# Designing a minibinder for an RTX toxin-activating lysine-acyltransferase

Target, from Enterobacterales: MSEWQQRILPSFELNQFCYYEDEHGHPIAFCNWAFLSEQNRDELLSGERELIHTDWRSGPHIFFPEMIAPFGHGREVARDLRRRVFLPWKGQKACTVRGKLDVQNNRCIRQVQWFFV

Starting binder: SEREILAEAISALEAVGRGELDEAEAAAIVSELLDRFFDESRVLIYIAAAVNKASGGLSEEQRRRVLSVARSVFERLESSSGSSELVRRLRRLQ

The two are predicted to dock like this:
Amino acid sequence: MSEWQQRILPSFELNQFCYYEDEHGHPIAFCNWAFLSEQNRDELLSGERELIHTDWRSGPHIFFPEMIAPFGHGREVARDLRRRVFLPWKGQKACTVRGKLDVQNNRCIRQVQWFFV
Amino acid sequence: SEREILAEAISALEAVGRGELDEAEAAAIVSELLDRFFDESRVLIYIAAAVNKASGGLSEEQRRRVLSVARSVFERLESSSGSSELVRRLRRLQ
């Protein structure tokens, strides 16, 4: 099963995503989220395994598989998530995993990022 | 232009939702449009835009057909992609 099918398609099926446009209707950002059990979250954050469809509503812990704002709108997206989308969860801890390319070793350096919604 | 390409992708998905276009044909059209005219950094955002816009006003059954085509588009793009696995993993983690 493709990685896009595992990390994107369930969010469309569950309606657990936000899509953003600029004032001219150009697509500028996408983010999605899963609600994980503690065990599933810990396994995914450790890098032991990849996300699968049955993870997406397995518990109460907020995890963002994709947070993509390639045109510089990341702060605006984060603000909308806190002030509108996740308002009922205000003050709850959430997480994502970010990567950085290590070109010399041909590897991805993983960084777990924790924040409050 | 990017707007025209997106409009064509939306039209194909709307037509499949309404039962006016075959799902396999729609998947081929949309995957060709996105692969040919967008770099990999934009493909995901444009798929999301097309699916979101095409699904407006559709019944659950019609929306399921759109999502089925989106699944096929992902499969076609990933199988034809020239991107390295490392680049895909980095984009996914960002």
């Amino acid at each position: 099963m493709s990685e896009w099918q595992q990390r994107i398609l369930p969010s469309f099926e569950l309606n657990q995503f936000c899509y953003y446009e600029d004032e001219h209707g150009h697509p500028i950002a996408f983010c999605n989220w899963a609600f994980l059990s503690e065990q599933n979250r810990d396994e995914l954050l450790s890098g032991e395994r990849e996300l699968i469809h049955t993870d997406w509503r397995s518990g109460p812990h907020i995890f963002f598989p994709e947070m993509i704002a390639p045109f510089g709108h990341g702060r605006e997206v984060a603000r909308d998530l806190r002030r509108r989308v996740f308002l009922p969860w205000k003050g709850q801890k959430a997480c994502t995993v970010r990567g950085k390319l290590d070109v010399q070793n041909n590897r991805c350096i993983r960084q777990v990022q924790w924040f409050f919604v | 232009s990017e707007r025209e390409i997106l409009a064509e992708a939306i039209s194909a998905l709307e037509a499949v939702g309404r039962g006016e276009l075959d799902e396999a044909e729609a998947a081929a059209i949309v995957s060709e449009l996105l692969d040919r005219f967008f770099d990999e950094s934009r493909v995901l955002i444009y798929i999301a835009a097309a699916v979101n816009k095409a699904s407006g006003g559709l019944s659950e059954e019609q929306r399921r057909r759109v999502l089925s085509v989106a699944r096929s588009v992902f499969e076609r793009l990933e199988s034809s992609s020239g991107s390295s696995e490392l680049v895909r993993r980095l984009r996914r983690l960002q």

All structures and outcomes here are computed predictions, and none has been checked by experiment.

## Valine 43 to serine, isoleucine 45 to alanine, leucine 86 to alanine

Q: The binder's Val43 rests on the target's Trp4, Ile45 on Pro27, Ile68 and Pro70, and Leu86 grazes Cys108. What do smaller side chains do?

A: The mutant is a far poorer predicted binder, so the starting design remains the current lead. No reliable binding arrangement emerges, perhaps because too much hydrophobic surface is removed.

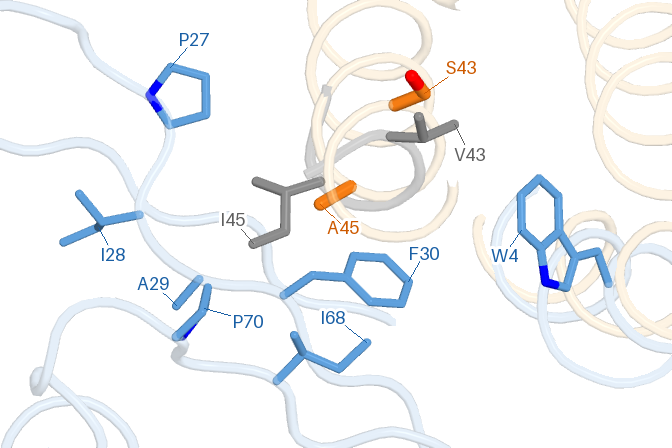
Positions 43 and 45 mutated to serine and alanine, overlaid on the earlier pose near Trp4, Pro27 and Ile68, with old side chains gray, new ones orange and target residues blue. The close-ups each come from a single predicted structure, whose polar contacts are dashed; the text counts only contacts that most of the models share.

## Asparagine 52 to lysine, valine 87 to tyrosine

Q: Asn52, in the binder's third helix, touches the target's Tyr19, while Val87 has no lasting contact. How do larger residues fare?

A: This mutant scores far above the start and becomes the current lead. Lys52 lies against the target's Phe17 and Tyr19 and hydrogen-bonds to Asn15 and the Phe17 backbone. Tyr87 finds no steady partner, so lysine's reach is the likelier explanation, though neither mutation is tested alone.

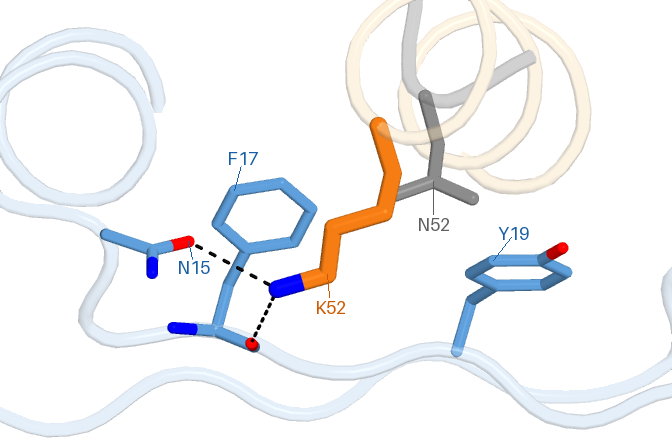
Asparagine 52 to lysine, with the target's Asn15, Phe17 and Tyr19.

## Phenylalanine 74 to leucine, glutamate 78 to aspartate

Q: Phe74 meets the target's Trp4, Ile8, Leu9 and Phe12; Glu78, in a loop, touches Trp4 and hydrogen-bonds to Ser2. What if both shrink?

A: The pair is predicted to boost binding and is carried forward. Leu74 keeps these partners except Phe12, while Asp78 adds hydrogen bonds to the backbone of the target's Glu3, Trp4 and Gln5. A short carboxylate may suit the exposed amides at the start of that helix.

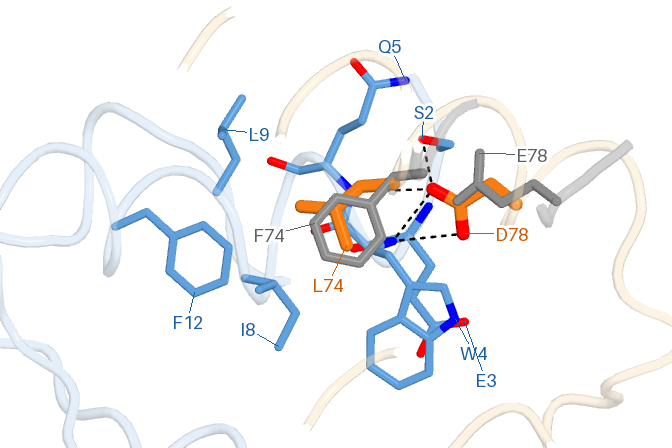
Glutamate 78 to aspartate and phenylalanine 74 to leucine, beside the target's Ser2 to Gln5, Ile8, Leu9 and Phe12.

## Aspartate 78 to glutamate, leucine 86 to alanine

Q: Asp78 caps that target helix, and Leu86 now leans on the target's Arg107 and Cys108. Do these mutations matter?

A: The mutant scores level with the current lead, which stays. Glu78 keeps most of the hydrogen bonds, and Ala86 only brushes Cys108. Either acid seems acceptable, hinting that Leu74 contributed to the previous gain.

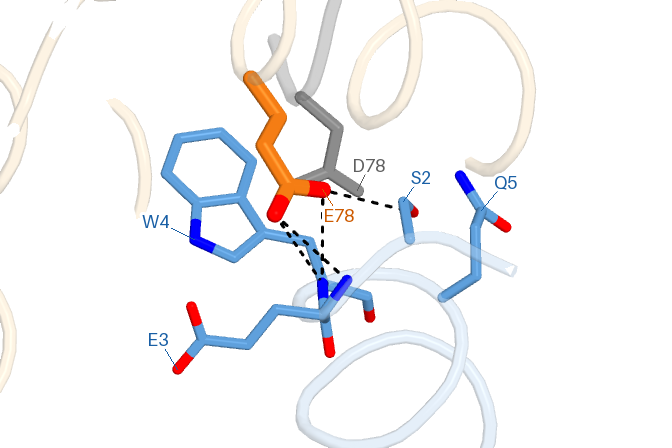
Aspartate 78 to glutamate, with the target's Ser2, Glu3, Trp4 and Gln5.

## Arginine 3 to serine, lysine 52 to arginine

Q: Arg3 touches the target's His26, and Lys52 reaches Asn15, Phe17 and Tyr19. How do the replacements compare?

A: Predicted binding is essentially unchanged, and neither is kept. Ser3 hydrogen-bonds to His26. Arg52 loses the target's Asn15 but keeps the aromatic packing and backbone bond, which may matter more.

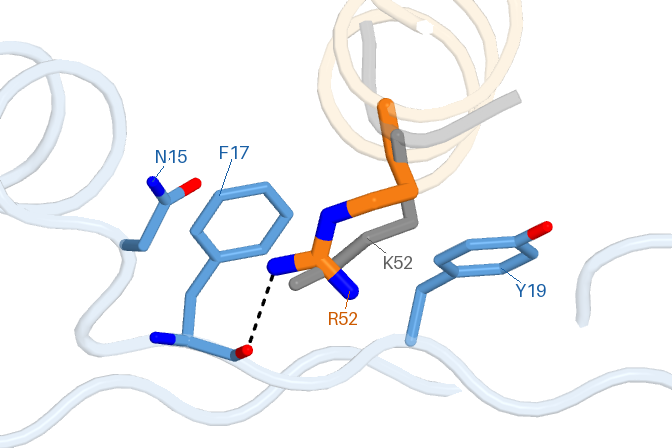
Lysine 52 to arginine, near the target's Asn15, Phe17 and Tyr19.

## Leucine 90 to phenylalanine, arginine 91 to glutamine

Q: Near the binder's C-terminus, Leu90 contacts the target's Leu101 and Arg91 contacts Trp4. What follows from changing them?

A: The pair is computed to be neutral and is set aside. Phe90 has no stable partner and Gln91 skims the target's Met67 and Ile68, suggesting the original contacts contribute little.

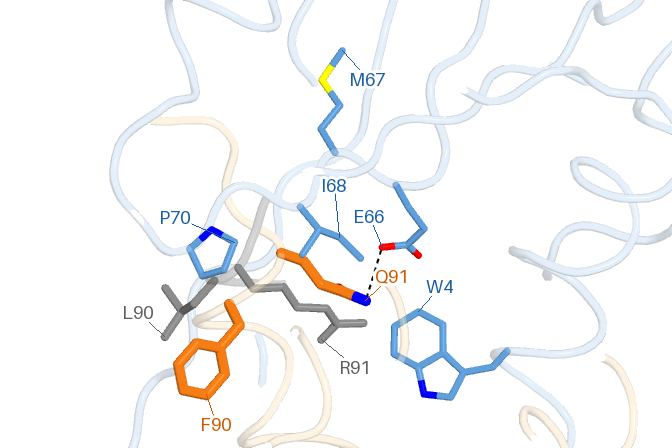
Leucine 90 to phenylalanine and arginine 91 to glutamine, with the old binder overlaid on the new pose near the target's Trp4, Met67 and Ile68.

## Glutamate 2 to lysine, glutamate 40 to arginine, arginine 71 to tryptophan

Q: Glu2 grazes the target's His26, Glu40 hydrogen-bonds to Trp4, and Arg71 touches Leu9 and pairs with Glu13. What do two charge reversals and an aromatic ring bring?

A: They are predicted to destabilize the complex greatly and are dropped. Lys2 still grazes His26, Arg40 leaves Trp4, and Trp71 lies on Gln5 and Leu9 without the salt bridge. Added bulk or altered charge could be responsible.

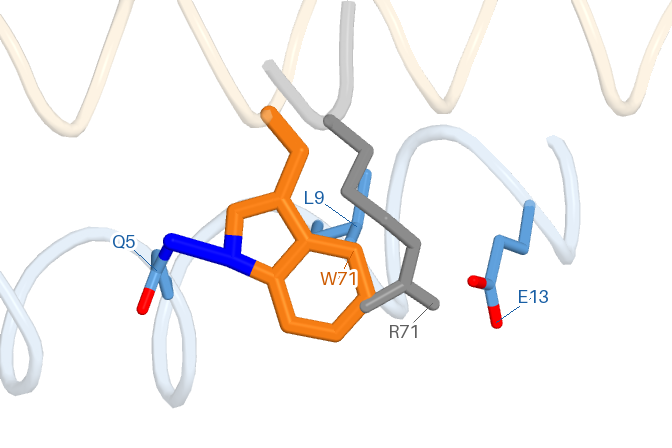
Arginine 71 to tryptophan, with the target's Gln5, Leu9 and Glu13.

## Tyrosine 46 to leucine, alanine 48 to lysine, leucine 74 to tyrosine

Q: Tyr46 covers the target's Pro27, Ala48 faces Phe12, Phe17 and Phe30, and Leu74 meets Trp4, Ile8 and Leu9. How does this combination do?

A: It scores far below the current lead and is discarded. The binder has no dependable placement. One plausible cause is forcing a long, charged lysine among the target's phenylalanines.

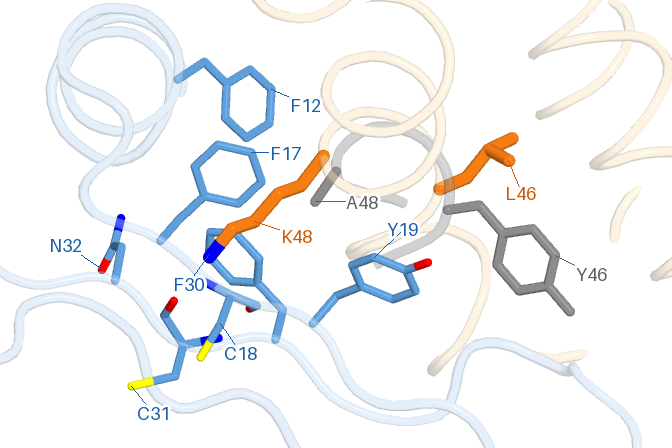
Alanine 48 to lysine and tyrosine 46 to leucine, overlaid on the earlier pose near the target's Phe12, Phe17, Tyr19 and Phe30.

## Arginine 71 to serine, glutamate 75 to asparagine

Q: Arg71 forms a salt bridge with the target's Glu13, and Glu75 touches Gln5. What happens with small, neutral residues?

A: Predicted binding holds steady, and the current lead stands. Ser71 hydrogen-bonds to Gln5 and still touches Leu9, while Asn75 stays on Gln5. The salt bridge appears dispensable, so its loss alone probably does not explain the Trp71 mutant.

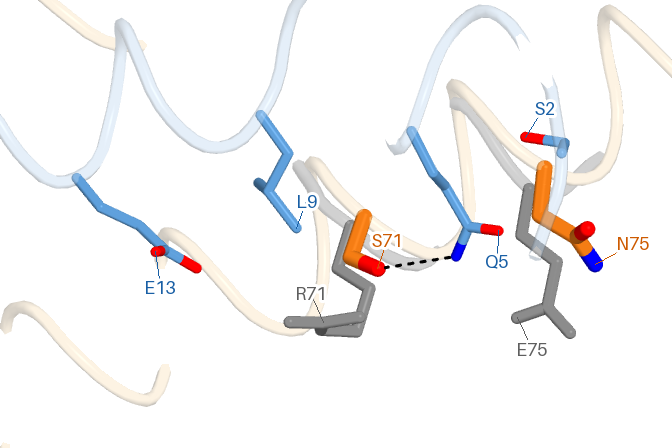
Arginine 71 to serine and glutamate 75 to asparagine, with the target's Gln5, Leu9 and Glu13.

## Arginine 42 to methionine, valine 43 to isoleucine, serine 84 to lysine

Q: Arg42 lies on the target's Phe71, while Val43 and Ser84 currently lack steady partners. What is the effect?

A: The mutant is a better predicted binder and becomes the current lead. Met42 keeps Phe71, Ile43 reaches Trp4, and Lys84 makes no lasting contact. Hydrophobic cover for those target rings may help, although the mutations cannot be credited separately.

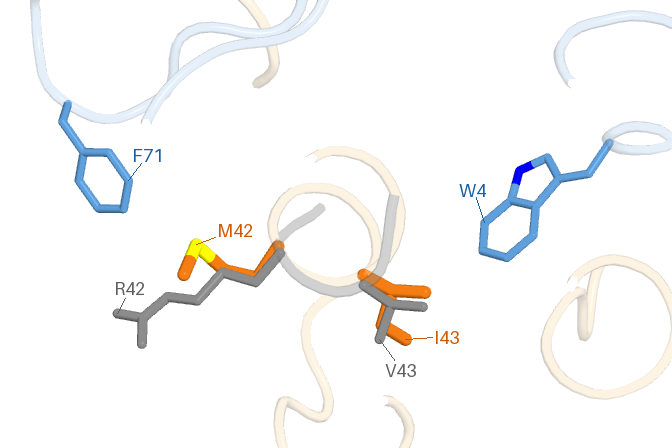
Arginine 42 to methionine and valine 43 to isoleucine, with the target's Trp4 and Phe71.

## Lysine 52 to arginine, tyrosine 87 to leucine

Q: Lys52 holds the target's Asn15, Phe17 and Tyr19, and Tyr87 now hydrogen-bonds to the Cys108 backbone. Does swapping them register?

A: The mutant scores about the same and is not adopted. Arg52 reproduces lysine's contacts, while Leu87 only skims Cys108. Either long, basic residue seems to serve at 52, and the tyrosine's bond looks optional.

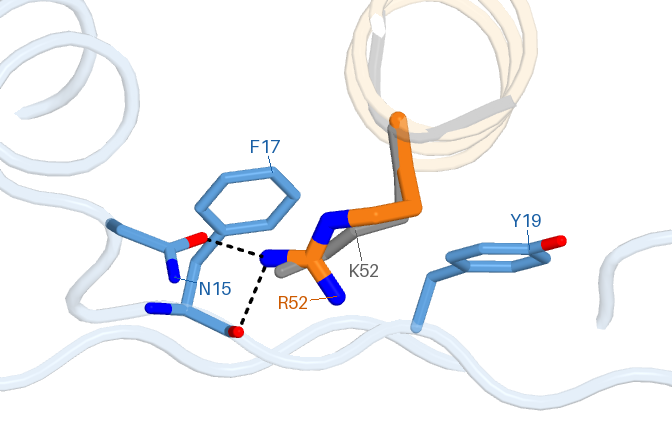
Lysine 52 to arginine, beside the target's Asn15, Phe17 and Tyr19.

## Isoleucine 45 to leucine, glutamate 85 to aspartate

Q: Ile45 nestles against the target's Pro27, Ile28, Ala29, Ile68 and Pro70; Glu85 sits by the like-charged Glu50. How do close chemical relatives perform?

A: They are predicted to diminish binding and are left behind. Leu45 loses Ile68, Asp85 loses Glu50, and the binder's Lys52 gives up its hydrogen bonds. Different branching at 45 may seat the helix less snugly.

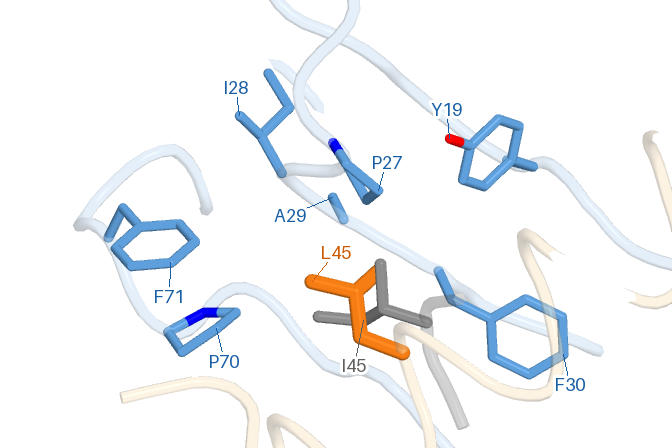
Isoleucine 45 to leucine, among target residues including Pro27, Ile28, Ala29 and Pro70.

## Leucine 6 to isoleucine, alanine 48 to methionine

Q: Leu6 touches the target's Pro27, and Ala48 faces Phe12, Phe17 and Phe30. What do other hydrophobic residues offer?

A: The pair is computed to be highly unfavorable and is rejected. No trustworthy complex emerges. Methionine is uncharged, so the simplest reading of this and the Lys48 mutant is lack of room, though both carry other mutations.

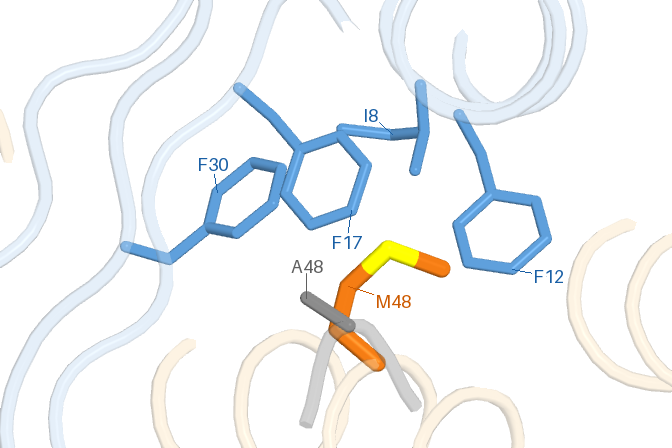
Alanine 48 to methionine, with the target's Ile8, Phe12, Phe17 and Phe30.

## Tyrosine 46 to glutamate, glutamate 85 to leucine, leucine 93 to aspartate

Q: Tyr46 contacts the target's Pro27 and Glu85 contacts Glu50, while Leu93 rests on Met67 and bonds through its backbone to Arg98. What does relocating negative charge do?

A: The result is a much poorer predicted binder, and the current lead stays. The binder shifts: Glu46 still touches Pro27, but Leu85 and Asp93 lack steady partners. Acids are probably poor substitutes on these nonpolar surfaces.

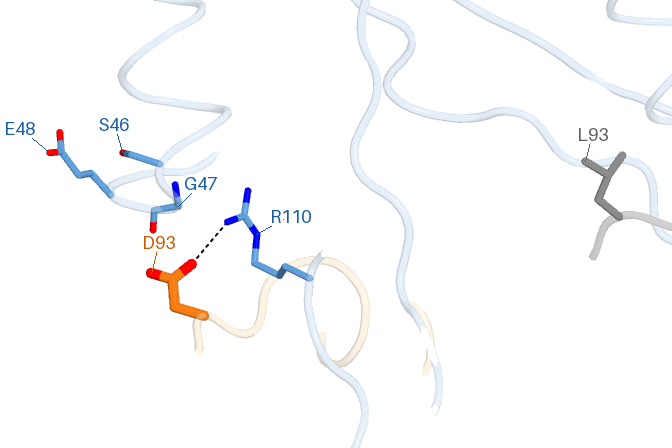
Leucine 93 to aspartate, with the old binder overlaid on the new pose near the target's Ser46, Gly47, Glu48 and Arg110.

## Glutamate 85 to tyrosine, leucine 90 to valine

Q: Glu85 neighbors the target's Glu50, and Leu90 now spans Gly99, Lys100, Leu101 and Cys108. How does this pair rank?

A: It scores on a par with the current lead and is not kept. Tyr85 makes no lasting contact, and Val90 retains only Cys108. Lost packing may offset relieved repulsion, or both may be minor.

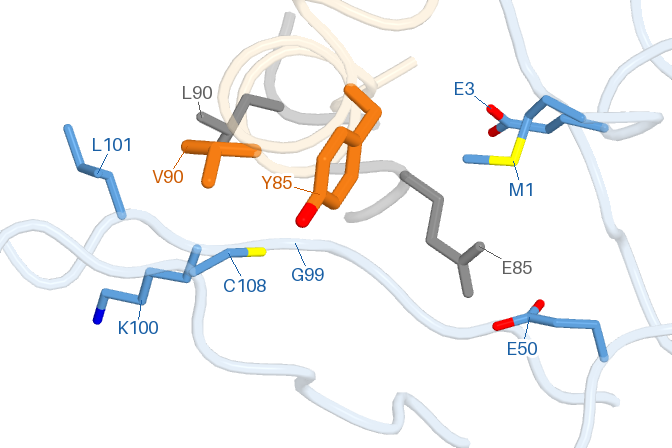
Leucine 90 to valine and glutamate 85 to tyrosine, near the target's Glu50, Leu101 and Cys108.

## Serine 80 to leucine, leucine 90 to valine

Q: Ser80 grazes the target's Glu3, and Leu90 covers the patch around Leu101. What happens in this pairing?

A: Predicted binding barely moves, leaving the current lead in place. Leu80 has no steady partner and Val90 merely brushes the target's Gly99, further suggesting that position 90 is peripheral.

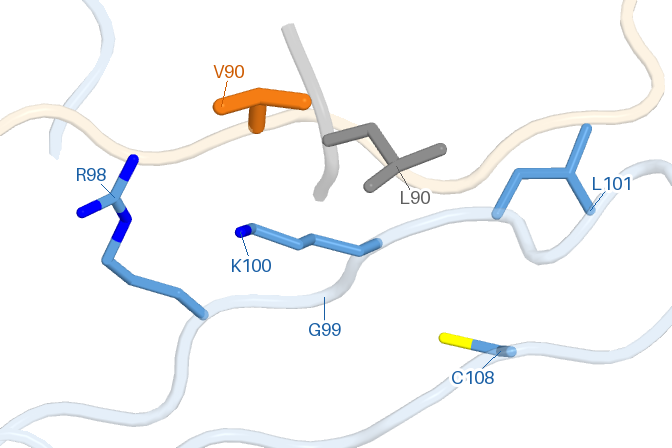
Leucine 90 to valine, with the target's Arg98 to Leu101 and Cys108.

## Isoleucine 47 to valine, leucine 93 to glutamate, glutamine 94 to leucine

Q: Ile47 touches the target's Phe12, Leu93 touches Met67, and Gln94 pairs backbone to backbone with Ala69. What comes of these mutations?

A: They are predicted to destabilize the complex and are dropped. The binder moves, with Val47 keeping Phe12, Leu94 taking over Met67, and Glu93 making only glancing contacts. As with aspartate, an acid at 93 may unsettle the tail.

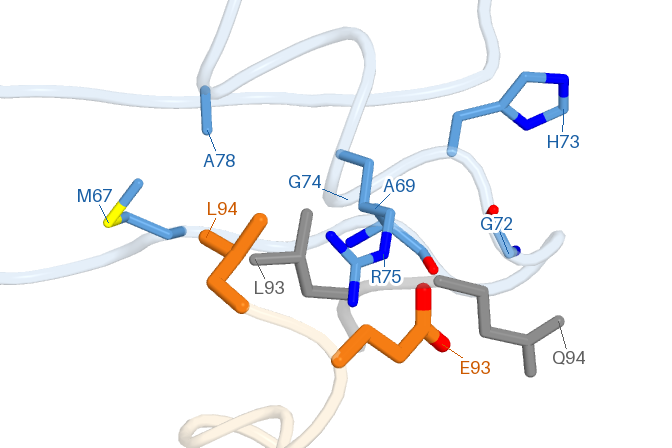
Glutamine 94 to leucine and leucine 93 to glutamate, with the old binder overlaid on the new pose near the target's Met67, Ala69 and Gly74.

## Isoleucine 45 to methionine, leucine 74 to asparagine

Q: Ile45 fills the site around the target's Pro27 and Ile68, while Leu74 meets Trp4, Ile8, Leu9 and Phe12. How do the substitutes fare?

A: The mutant scores far below the current lead, which is retained. The binder shifts, and although Met45 keeps isoleucine's partners, Asn74 holds only Trp4. A polar amide on this hydrophobic patch is the likelier cause.

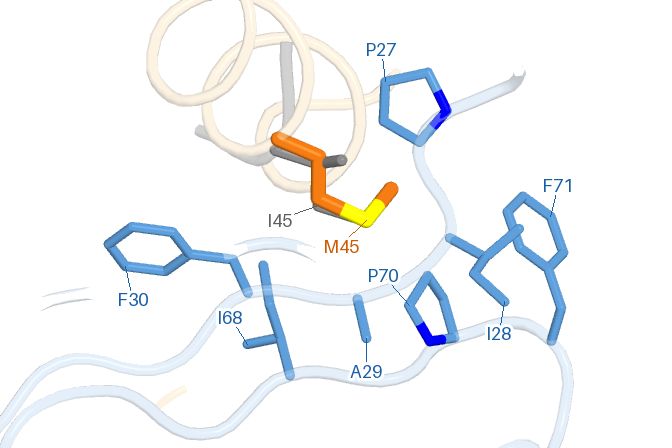
Isoleucine 45 to methionine, among target residues including Pro27, Ile68 and Pro70.

## What the target wants

The best design, a far better predicted binder than the start, carries Met42, Ile43, Lys52, Leu74, Asp78, Lys84 and Tyr87.

Final sequence: SEREILAEAISALEAVGRGELDEAEAAAIVSELLDRFFDESMILIYIAAAVKKASGGLSEEQRRRVLSVARSVLERLDSSSGSKELYRRLRRLQ

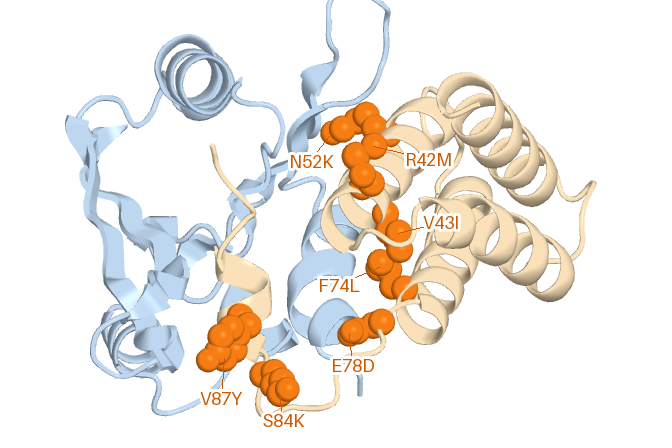
The final complex, with the target pale blue, the binder pale orange and side chains differing from the start as orange spheres.

The predictions favor a hydrophobic core built from the binder's third and fourth helices. That means isoleucine at 45 against the target's Pro27 and Ile68, small alanine at 48 among its phenylalanines, and leucine at 74 on Trp4, Ile8, Leu9 and Phe12. Nonpolar residues at 42 and 43 suit the target's Phe71 and Trp4.

At the edges, they favor lysine or arginine at 52, reaching the target's Phe17 backbone, and an acid at 78, capping its first helix. Binder positions 85 to 91 appear fairly tolerant.

Although the mutations were tested in groups, the results argue against bulk at 48, trimming or reshaping Ile45, polar residues at 74, acids at 93, and replacing Tyr46.